# Design review: a minibinder against a Mytilus NTR domain-containing protein

## The starting design and its site

The starting design was a 64-residue minibinder that laid its strands and loops against a largely helical, positively charged face of an NTR domain-containing protein from Mytilus. Every structure and binding outcome described here was computed rather than measured.

Target sequence: MAAVNILVAALLFHAVQYGDCLCELRHPQQLYCKSDFVILAGILDKDVVYHGDFPISVHYIVNIKKVFKAGPEYENATKTMVVSSTSSTGVRDLEMGVNYLITGFIYDDTLQTSICDWVKPYHNLTKAQKNGLRFKYESGCQCEFAMCREGQCGQLDSNNTCEWEFGDMFDCYHDDGICFHNGEECVWRETRKFRQCEDNVYLGDRKFTNEVIPDPM

Starting binder sequence: MKLKRLKIKGFPLSVEVDEEKPRKIYEVRDEFGDAVYDAVYDAEKGQLYVEDDGEWKPVDLDEQ

Co-folded model of the target and the binder:
Amino acid sequence: MAAVNILVAALLFHAVQYGDCLCELRHPQQLYCKSDFVILAGILDKDVVYHGDFPISVHYIVNIKKVFKAGPEYENATKTMVVSSTSSTGVRDLEMGVNYLITGFIYDDTLQTSICDWVKPYHNLTKAQKNGLRFKYESGCQCEFAMCREGQCGQLDSNNTCEWEFGDMFDCYHDDGICFHNGEECVWRETRKFRQCEDNVYLGDRKFTNEVIPDPM
Amino acid sequence: MKLKRLKIKGFPLSVEVDEEKPRKIYEVRDEFGDAVYDAVYDAEKGQLYVEDDGEWKPVDLDEQ
């Protein structure tokens, strides 16, 4: 009894550790730039499509509240269908009454999304991400994105790449980073929030407010 | 407390400011109520400034 229970527990732990689909980690701006569509939408209906007794896809009927990026046929659209799979990469749990950012690809005139795309309740996005979606991200899409390991950033000899470190600065790049080409190279914008995040990483919790109200001449 | 709602000209963006708090950082919100910019307000000049690329830049307001 005890030996069998230990073996069953060990098998369950291994299954949990290996059961999910692995997505390549991408920067939010990278996801914006590579996607065919980027929309803000509420869920109106959900329909599961079956082959026999097996679910194979999820069809979401959505109310489009804003188009950040899409083809011209969607600029005035108010309703569309977004499709995902029922597999481990499928987006299966979008809820009515929540506004989502949804990104993905257009295949055979069908909007398709997955958990490897940028699908998230819109209110959970950071201020920089919302600013990026509305104003800043598109202008930086000529830039490439490369994640570097801690201590190995700056080894690329490329002026078209924004590097972001997988380490203490990761959240600063992911949450507050906006890449653009400054006329010479691709760099991260030196926004107030990005600099604040950098300061918090270097200085810990010692920082007071560092904002100064402008004195316009 | 002297609250005033300001609308940014040409955009569906607004901010609610307190004219009695000249050193507060406010949040400019989109038509969905979500913050998009930080802002400061000079009530004496009636001038709103938004943070863009580390600088406080003046923006035009809808009056009325």
């Amino acid at each position: 009894m005890a030996a069998v229970n230990i073996l069953v527990a060990a098998l369950l732990f291994h299954a949990v550790q290996y059961g999910d689909c692995l997505c390549e980690l991408r920067h939010p701006q990278q996801l914006y730039c590579k996607s065919d569509f980027v929309i803000l939408a509420g869920i109106l209906d959900k329909d599961v499509v079956y082959h026999g007794d097996f679910p194979i896809s999820v069809h979401y009927i959505v109310n489009i509240k804003k188009v950040f990026k899409a083809g011209p046929e969607y600029e005035n659209a108010t309703k569309t269908m977004v499709v995902s799979s029922t597999s481990s990469t499928g987006v299966r749990d979008l809820e009515m009454g929540v506004n989502y950012l949804i990104t993905g690809f257009i295949y055979d005139d069908t909007l398709q999304t997955s958990i490897c795309d940028w699908v998230k309740p819109y209110h959970n996005l950071t201020k920089a991400q919302k600013n990026g979606l509305r104003f800043k991200y598109e202008s930086g899409c000529q830039c490439e994105f490369a994640m570097c390991r801690e201590g190995q950033c700056g080894q690329l000899d490329s002026n078209n790449t924004c590097e972001w470190e997988f380490g203490d600065m990761f959240d600063c790049y992911h949450d507050d980073g906006i890449c653009f080409h400054n006329g010479e190279e691709c760099v991260w914008r030196e926004t107030r929030k990005f600099r604040q995040c950098e300061d918090n990483v270097y200085l810990g919790d010692r920082k007071f407010t560092n904002e100064v109200i402008p004195d316009p001449m | 407390m002297k609250l005033k709602r300001l609308k940014i000209k040409g955009f569906p963006l607004s901010v609610e400011v307190d004219e009695e708090k000249p050193r507060k950082i406010y949040e400019v919100r989109d038509e969905f109520g979500d913050a998009v910019y930080d802002a400061v307000y000079d009530a004496e000049k009636g001038q709103l400034y938004v943070e863009d690329d580390g600088e406080w830049k003046p923006v035009d307001l809808d009056e009325q």

At the centre, binder Phe11, Leu13, Val36 and Tyr37 gathered around target Phe135, and the backbone of Val36 hydrogen-bonded to target Asn131. An acidic binder loop, Asp30 to Ala35, reached target Tyr122, Lys130 and Arg134. Binder Glu51 to Gly54 met target Lys136 and the stretch from Arg189 to Arg192, while several other side chains touched the target's C-terminal tail.

## The acidic loop and the strands

The F32D edit changed a binder loop residue that had rested against target Leu40, Lys65 and Lys66. Per the model, it probably impaired recognition severely, and the starting design remained the running best. No reliable pose emerged. Although aspartate might seem suited to two lysines, the ring had probably been covering their hydrocarbon stems and the leucine, which a short, charged group could not do.

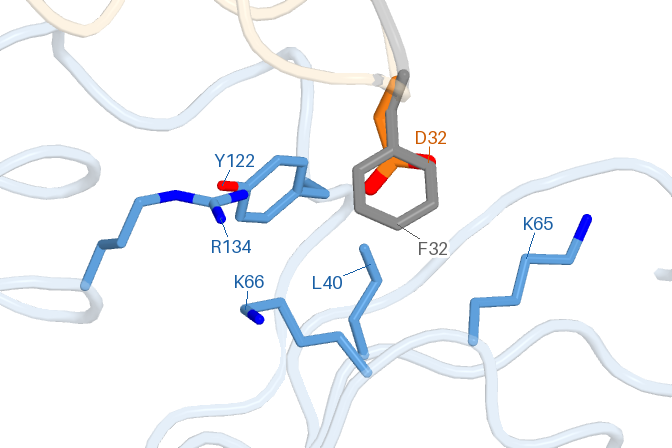
F32D laid onto the earlier design's pose, with the old side chain gray, the new one orange, and target Leu40, Lys65, Lys66, Tyr122 and Arg134 blue. In every panel, a dashed line is a polar contact in that particular model; the text counts only contacts that most of the models share.

Mutant L3I altered the binder's first strand, where Leu3 had no lasting contact with the target. Predicted binding was preserved, and the edit was not carried forward. Isoleucine made no lasting contact either, as suited a conservative swap away from the interface.

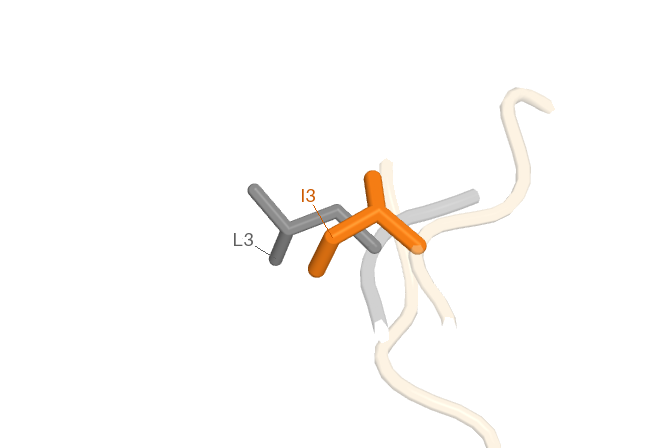
L3I, with no target residue close enough to be drawn.

D38E lengthened an acid on the binder's fourth strand that had formed salt bridges with target Lys127, Arg192 and Lys193. Binding was expected to decrease relative to the running best, so Asp38 stayed. Glutamate kept those bridges and packed against Lys127, but binder Val36 lost its packing against target Asn131. The extra methylene may have shifted the strand.

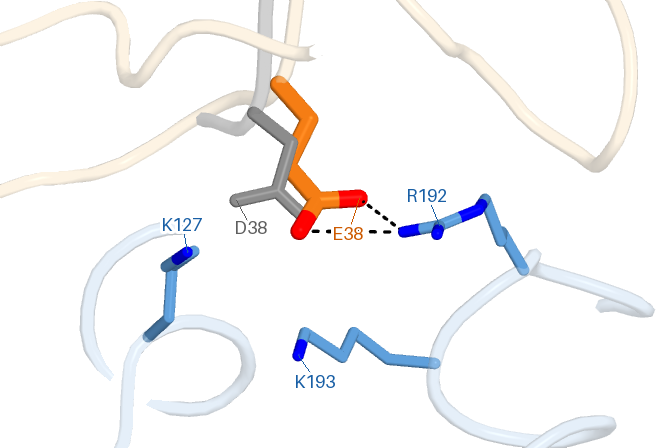
D38E among target Lys127, Arg192 and Lys193.

I25V shortened a binder loop residue that had leaned on target Glu211. The model suggested that recognition was probably left intact, and the running best was unchanged. Valine only grazed target Arg192 and Val212, so the original packing seemed to contribute little.

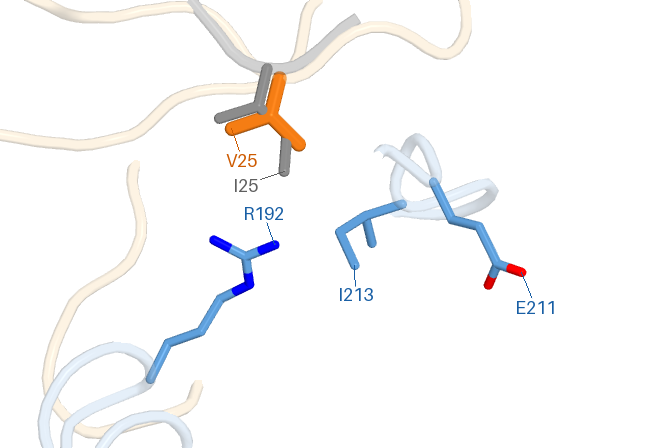
I25V near target Arg192, Glu211 and Ile213.

Mutant E31W/F32L changed neighbours in the acidic loop: Glu31 had paired with target Arg134, and Phe32 had covered target Leu40, Lys65 and Lys66. Predicted binding diminished, and both edits were dropped. The binder could not be placed with confidence. The lost charge, the added bulk or the missing phenyl ring could each have been responsible.

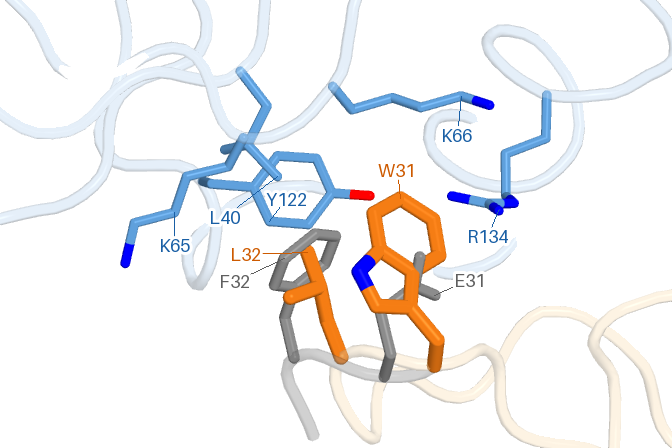
E31W/F32L with target Leu40, Lys65, Lys66, Tyr122 and Arg134.

E51Q neutralised a residue on the binder's fifth strand that had lain against target Arg192 and hydrogen-bonded to its backbone. Binding was expected to fall far below the running best, and Glu51 was kept. The pose became uncertain. Glutamine is nearly the same size as glutamate, which suggested that the charged carboxylate, a stronger hydrogen-bond acceptor, mattered in this basic region.

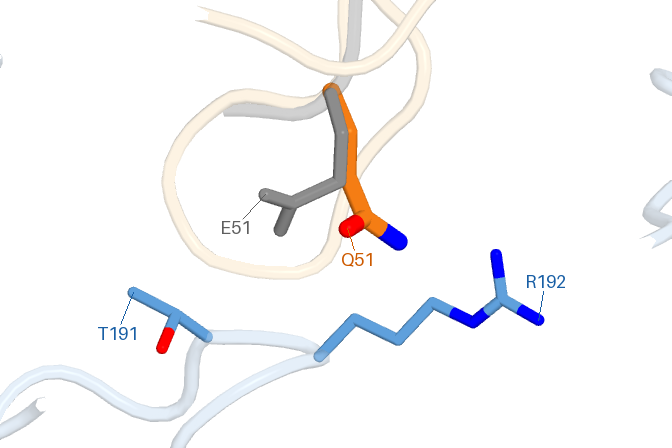
E51Q beside target Thr191 and Arg192.

Y37F/D38T altered the fourth strand, where binder Tyr37 had packed against target Asn131 and Phe135 and hydrogen-bonded to the former, and Asp38 had bridged to target Lys127, Arg192 and Lys193. Per the model, the pair probably impaired recognition, and it was set aside. Phe37 retained only Phe135, Thr38 merely rested on Lys127, and binder Ile25 gained contact with target Ile213. The lost salt bridges were a plausible cause, though this mutant did not separate the edits.

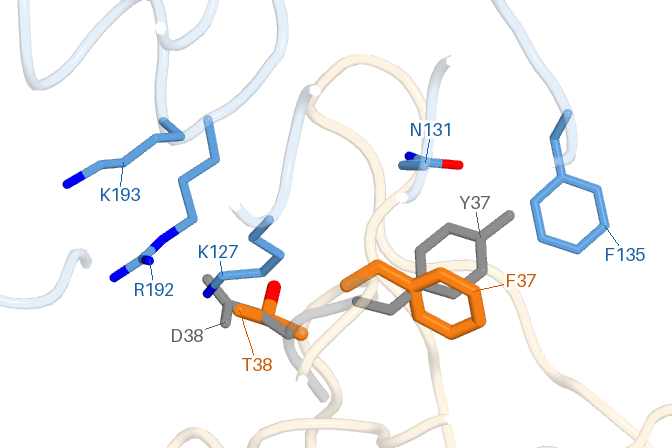
Y37F/D38T with target Lys127, Asn131, Phe135, Arg192 and Lys193.

## The helical face around Tyr122, Lys127 and Arg134

Mutant D34E extended a binder loop acid that had touched target Tyr122 and formed a salt bridge with target Lys130. Predicted binding was greatly enhanced, and this became the running best. Glu34 kept those contacts and also reached target His123. Nearby, binder Asp30 gained packing against target Arg134, and binder Phe32 against Tyr122. The added length probably let the loop settle more closely without giving up the charge pair.

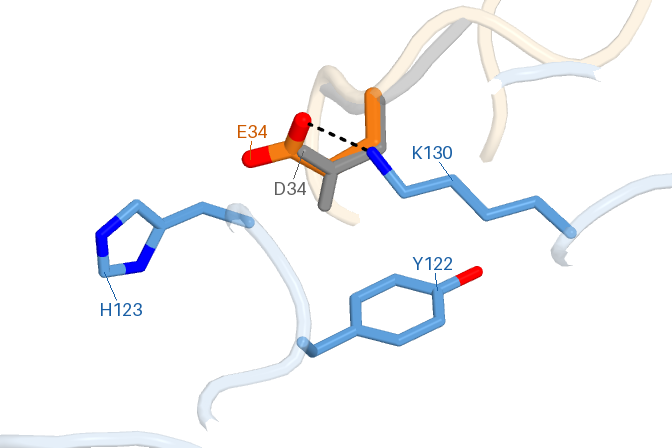
D34E with target Tyr122, His123 and Lys130.

E34W/W56Y replaced that new glutamate, which had contacted target Tyr122, His123 and Lys130, together with Trp56 on the binder's sixth strand, which had lain on target Pro214 and Pro216. Binding was expected to drop sharply relative to the running best, and neither edit was kept. There was no dependable pose to inspect. Tryptophan could not supply the Lys130 salt bridge, and the smaller tyrosine may also have covered the prolines less well.

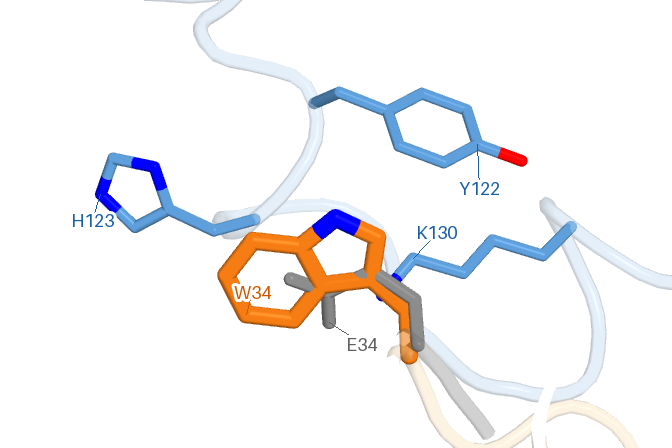
The E34W edit with target Tyr122, His123 and Lys130.

D38T was then made alone, where binder Asp38 now bridged to target Lys127 and Arg192. According to the model, it probably impaired recognition, so the aspartate remained. Threonine offered a hydrogen bond to Lys127 in place of the salt bridges. Together with D38E, this suggested a preference for both negative charge and short reach.

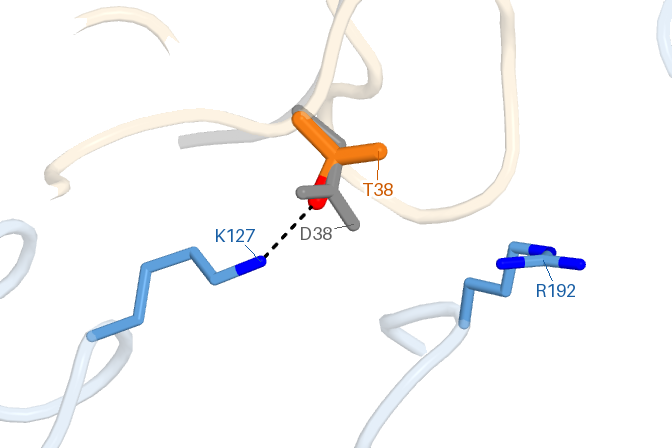
D38T with target Lys127 and Arg192.

Mutant E31K/V40I changed binder Glu31, now paired with target Lys66 and Arg134, and fourth-strand Val40, which had touched target Pro216. Predicted binding was greatly diminished, and the pair was discarded. The binder's placement was unresolved. Repulsion between the new lysine and its basic neighbours was a likely reason, though V40I was never tested alone.

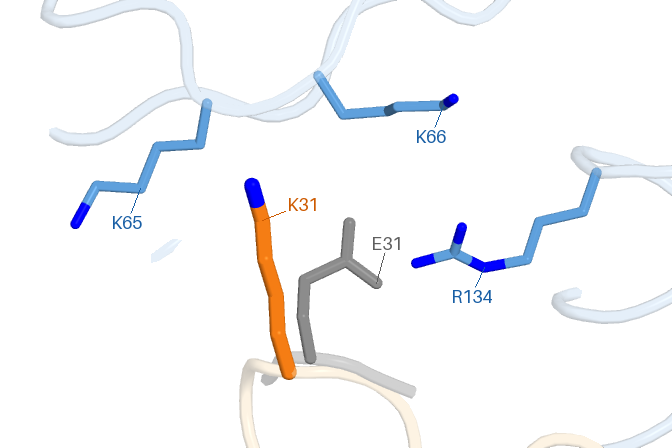
The E31K edit with target Lys65, Lys66 and Arg134.

## The flanks of the site and the Phe135 patch

E51Y/W56K replaced binder Glu51, which had engaged target Arg192 through packing and a hydrogen bond to its backbone, and Trp56, which had covered target Pro214 and Pro216. Binding was expected to fall well below the running best, which stayed in place. Tyr51 hardly reached Arg192, Lys56 found no stable partner, and binder Gly54 lost its backbone hydrogen bond to target Glu190. Binder Tyr37 regained its hydrogen bond to target Asn131, and Asp38 its bridge to target Lys193, but these apparently could not offset the loosened flank.

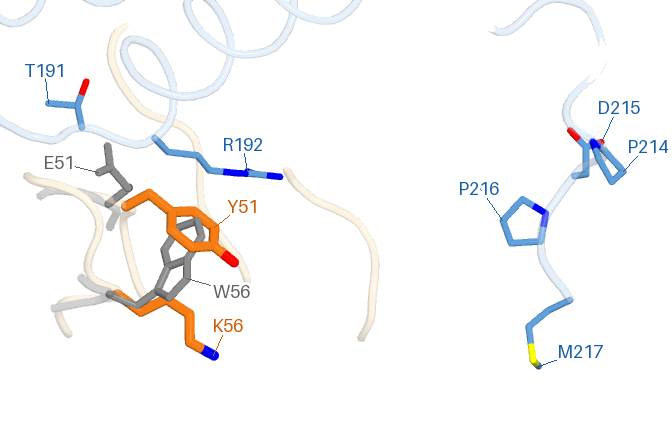
E51Y/W56K with target Thr191, Arg192 and Pro214 through Met217.

E34I put a branched hydrocarbon where binder Glu34 had met target Tyr122, His123 and Lys130. Per the model, it probably impaired recognition severely, and glutamate was retained. No trustworthy pose was found. As both acids had supported a defined complex while the isoleucine and tryptophan mutants had not, this position seemed to need a negative charge near Lys130.

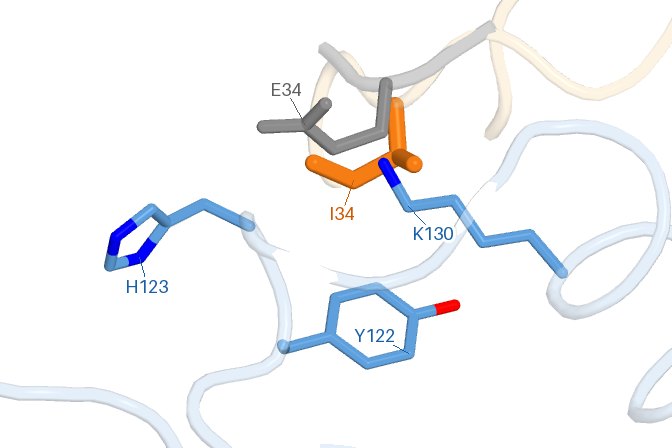
E34I with target Tyr122, His123 and Lys130.

Mutant I25K/E31D altered two binder loop residues: Ile25, by now resting on target Pro214, and Glu31, paired with target Lys66 and Arg134. Predicted binding diminished greatly, and neither edit went forward. Lys25 formed a salt bridge with target Glu211, and binder Tyr37 gained a hydrogen bond to target Asn131. However, Asp31 reached only Arg134, and binder Gly54 lost its bond to target Glu190. Those losses may have outweighed the gains, but neither edit could be singled out.

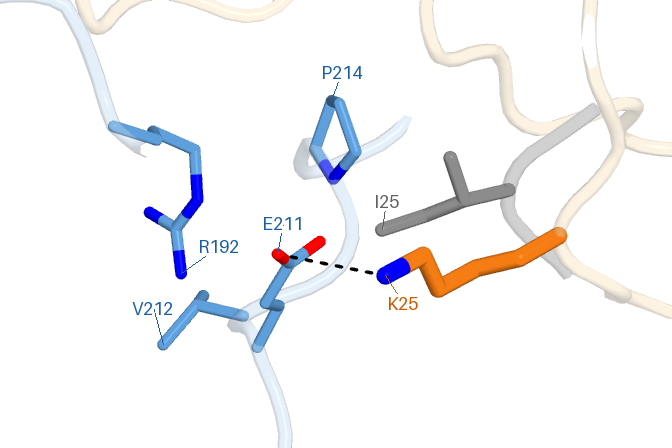
The I25K edit with target Arg192, Glu211, Val212 and Pro214.

F11L/Y37M exchanged two binder aromatics, Phe11 in a loop and Tyr37 on the fourth strand, both of which had pressed against target Phe135. Binding was expected to increase relative to the running best, and both edits were carried forward. Leu11 and Met37 still met Phe135, so the contacts did not explain the gain. More flexible side chains may have fitted around the ring better, with the share of each edit unknown.

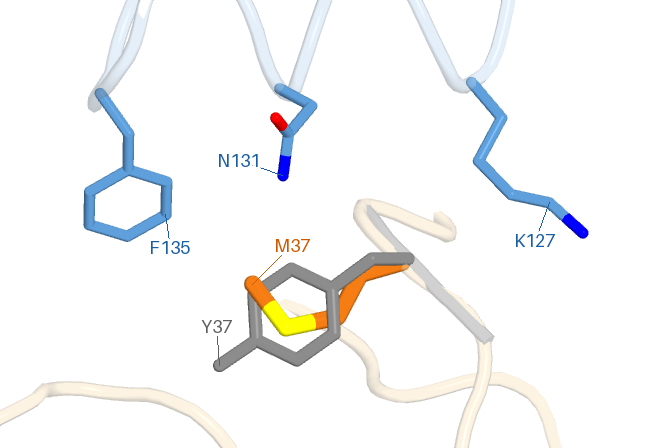
The Y37M edit with target Lys127, Asn131 and Phe135.

## The whole interface

The best design overall was F11L/D34E/Y37M. It had a confidently modelled interface and was predicted to bind far better than the starting design.

Final binder sequence: MKLKRLKIKGLPLSVEVDEEKPRKIYEVRDEFGEAVMDAVYDAEKGQLYVEDDGEWKPVDLDEQ

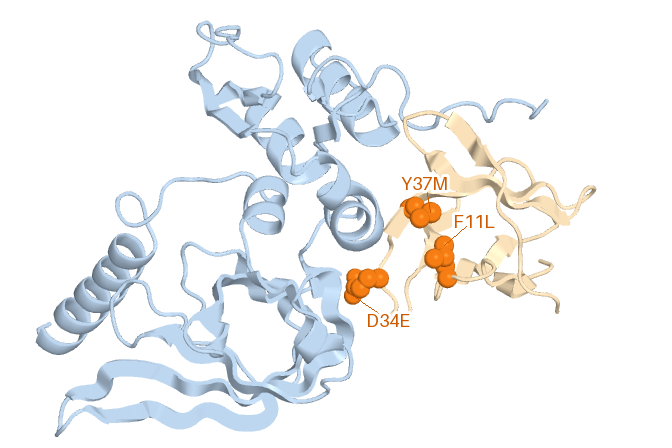
The whole final complex, with the target pale blue, the binder pale orange and the side chains of F11L/D34E/Y37M as orange spheres.

The predictions favored an acidic binder with each side chain's length matched to its site. The clearest preference was glutamate at binder position 34, which in the final complex paired with target Lys130, packed against Tyr122 and hydrogen-bonded to His123. Position 38 did best with the shorter aspartate beside target Lys127, and position 51 with glutamate at the backbone of target Arg192. Glutamate also seemed preferable at position 31, between target Lys66 and Arg134, although it was only changed in paired edits.

Among the nonpolar contacts, the predictions favored binder Phe32 over target Leu40 and the nearby lysines, and Leu11 with Met37 around target Phe135. Binder Trp56 appeared worth keeping, again on paired evidence, while conservative swaps at positions 3 and 25 made little difference. The changes to avoid were removing or reversing the charge of these key acids, lengthening Asp38, and putting an acid in place of Phe32 simply because lysines lay close by.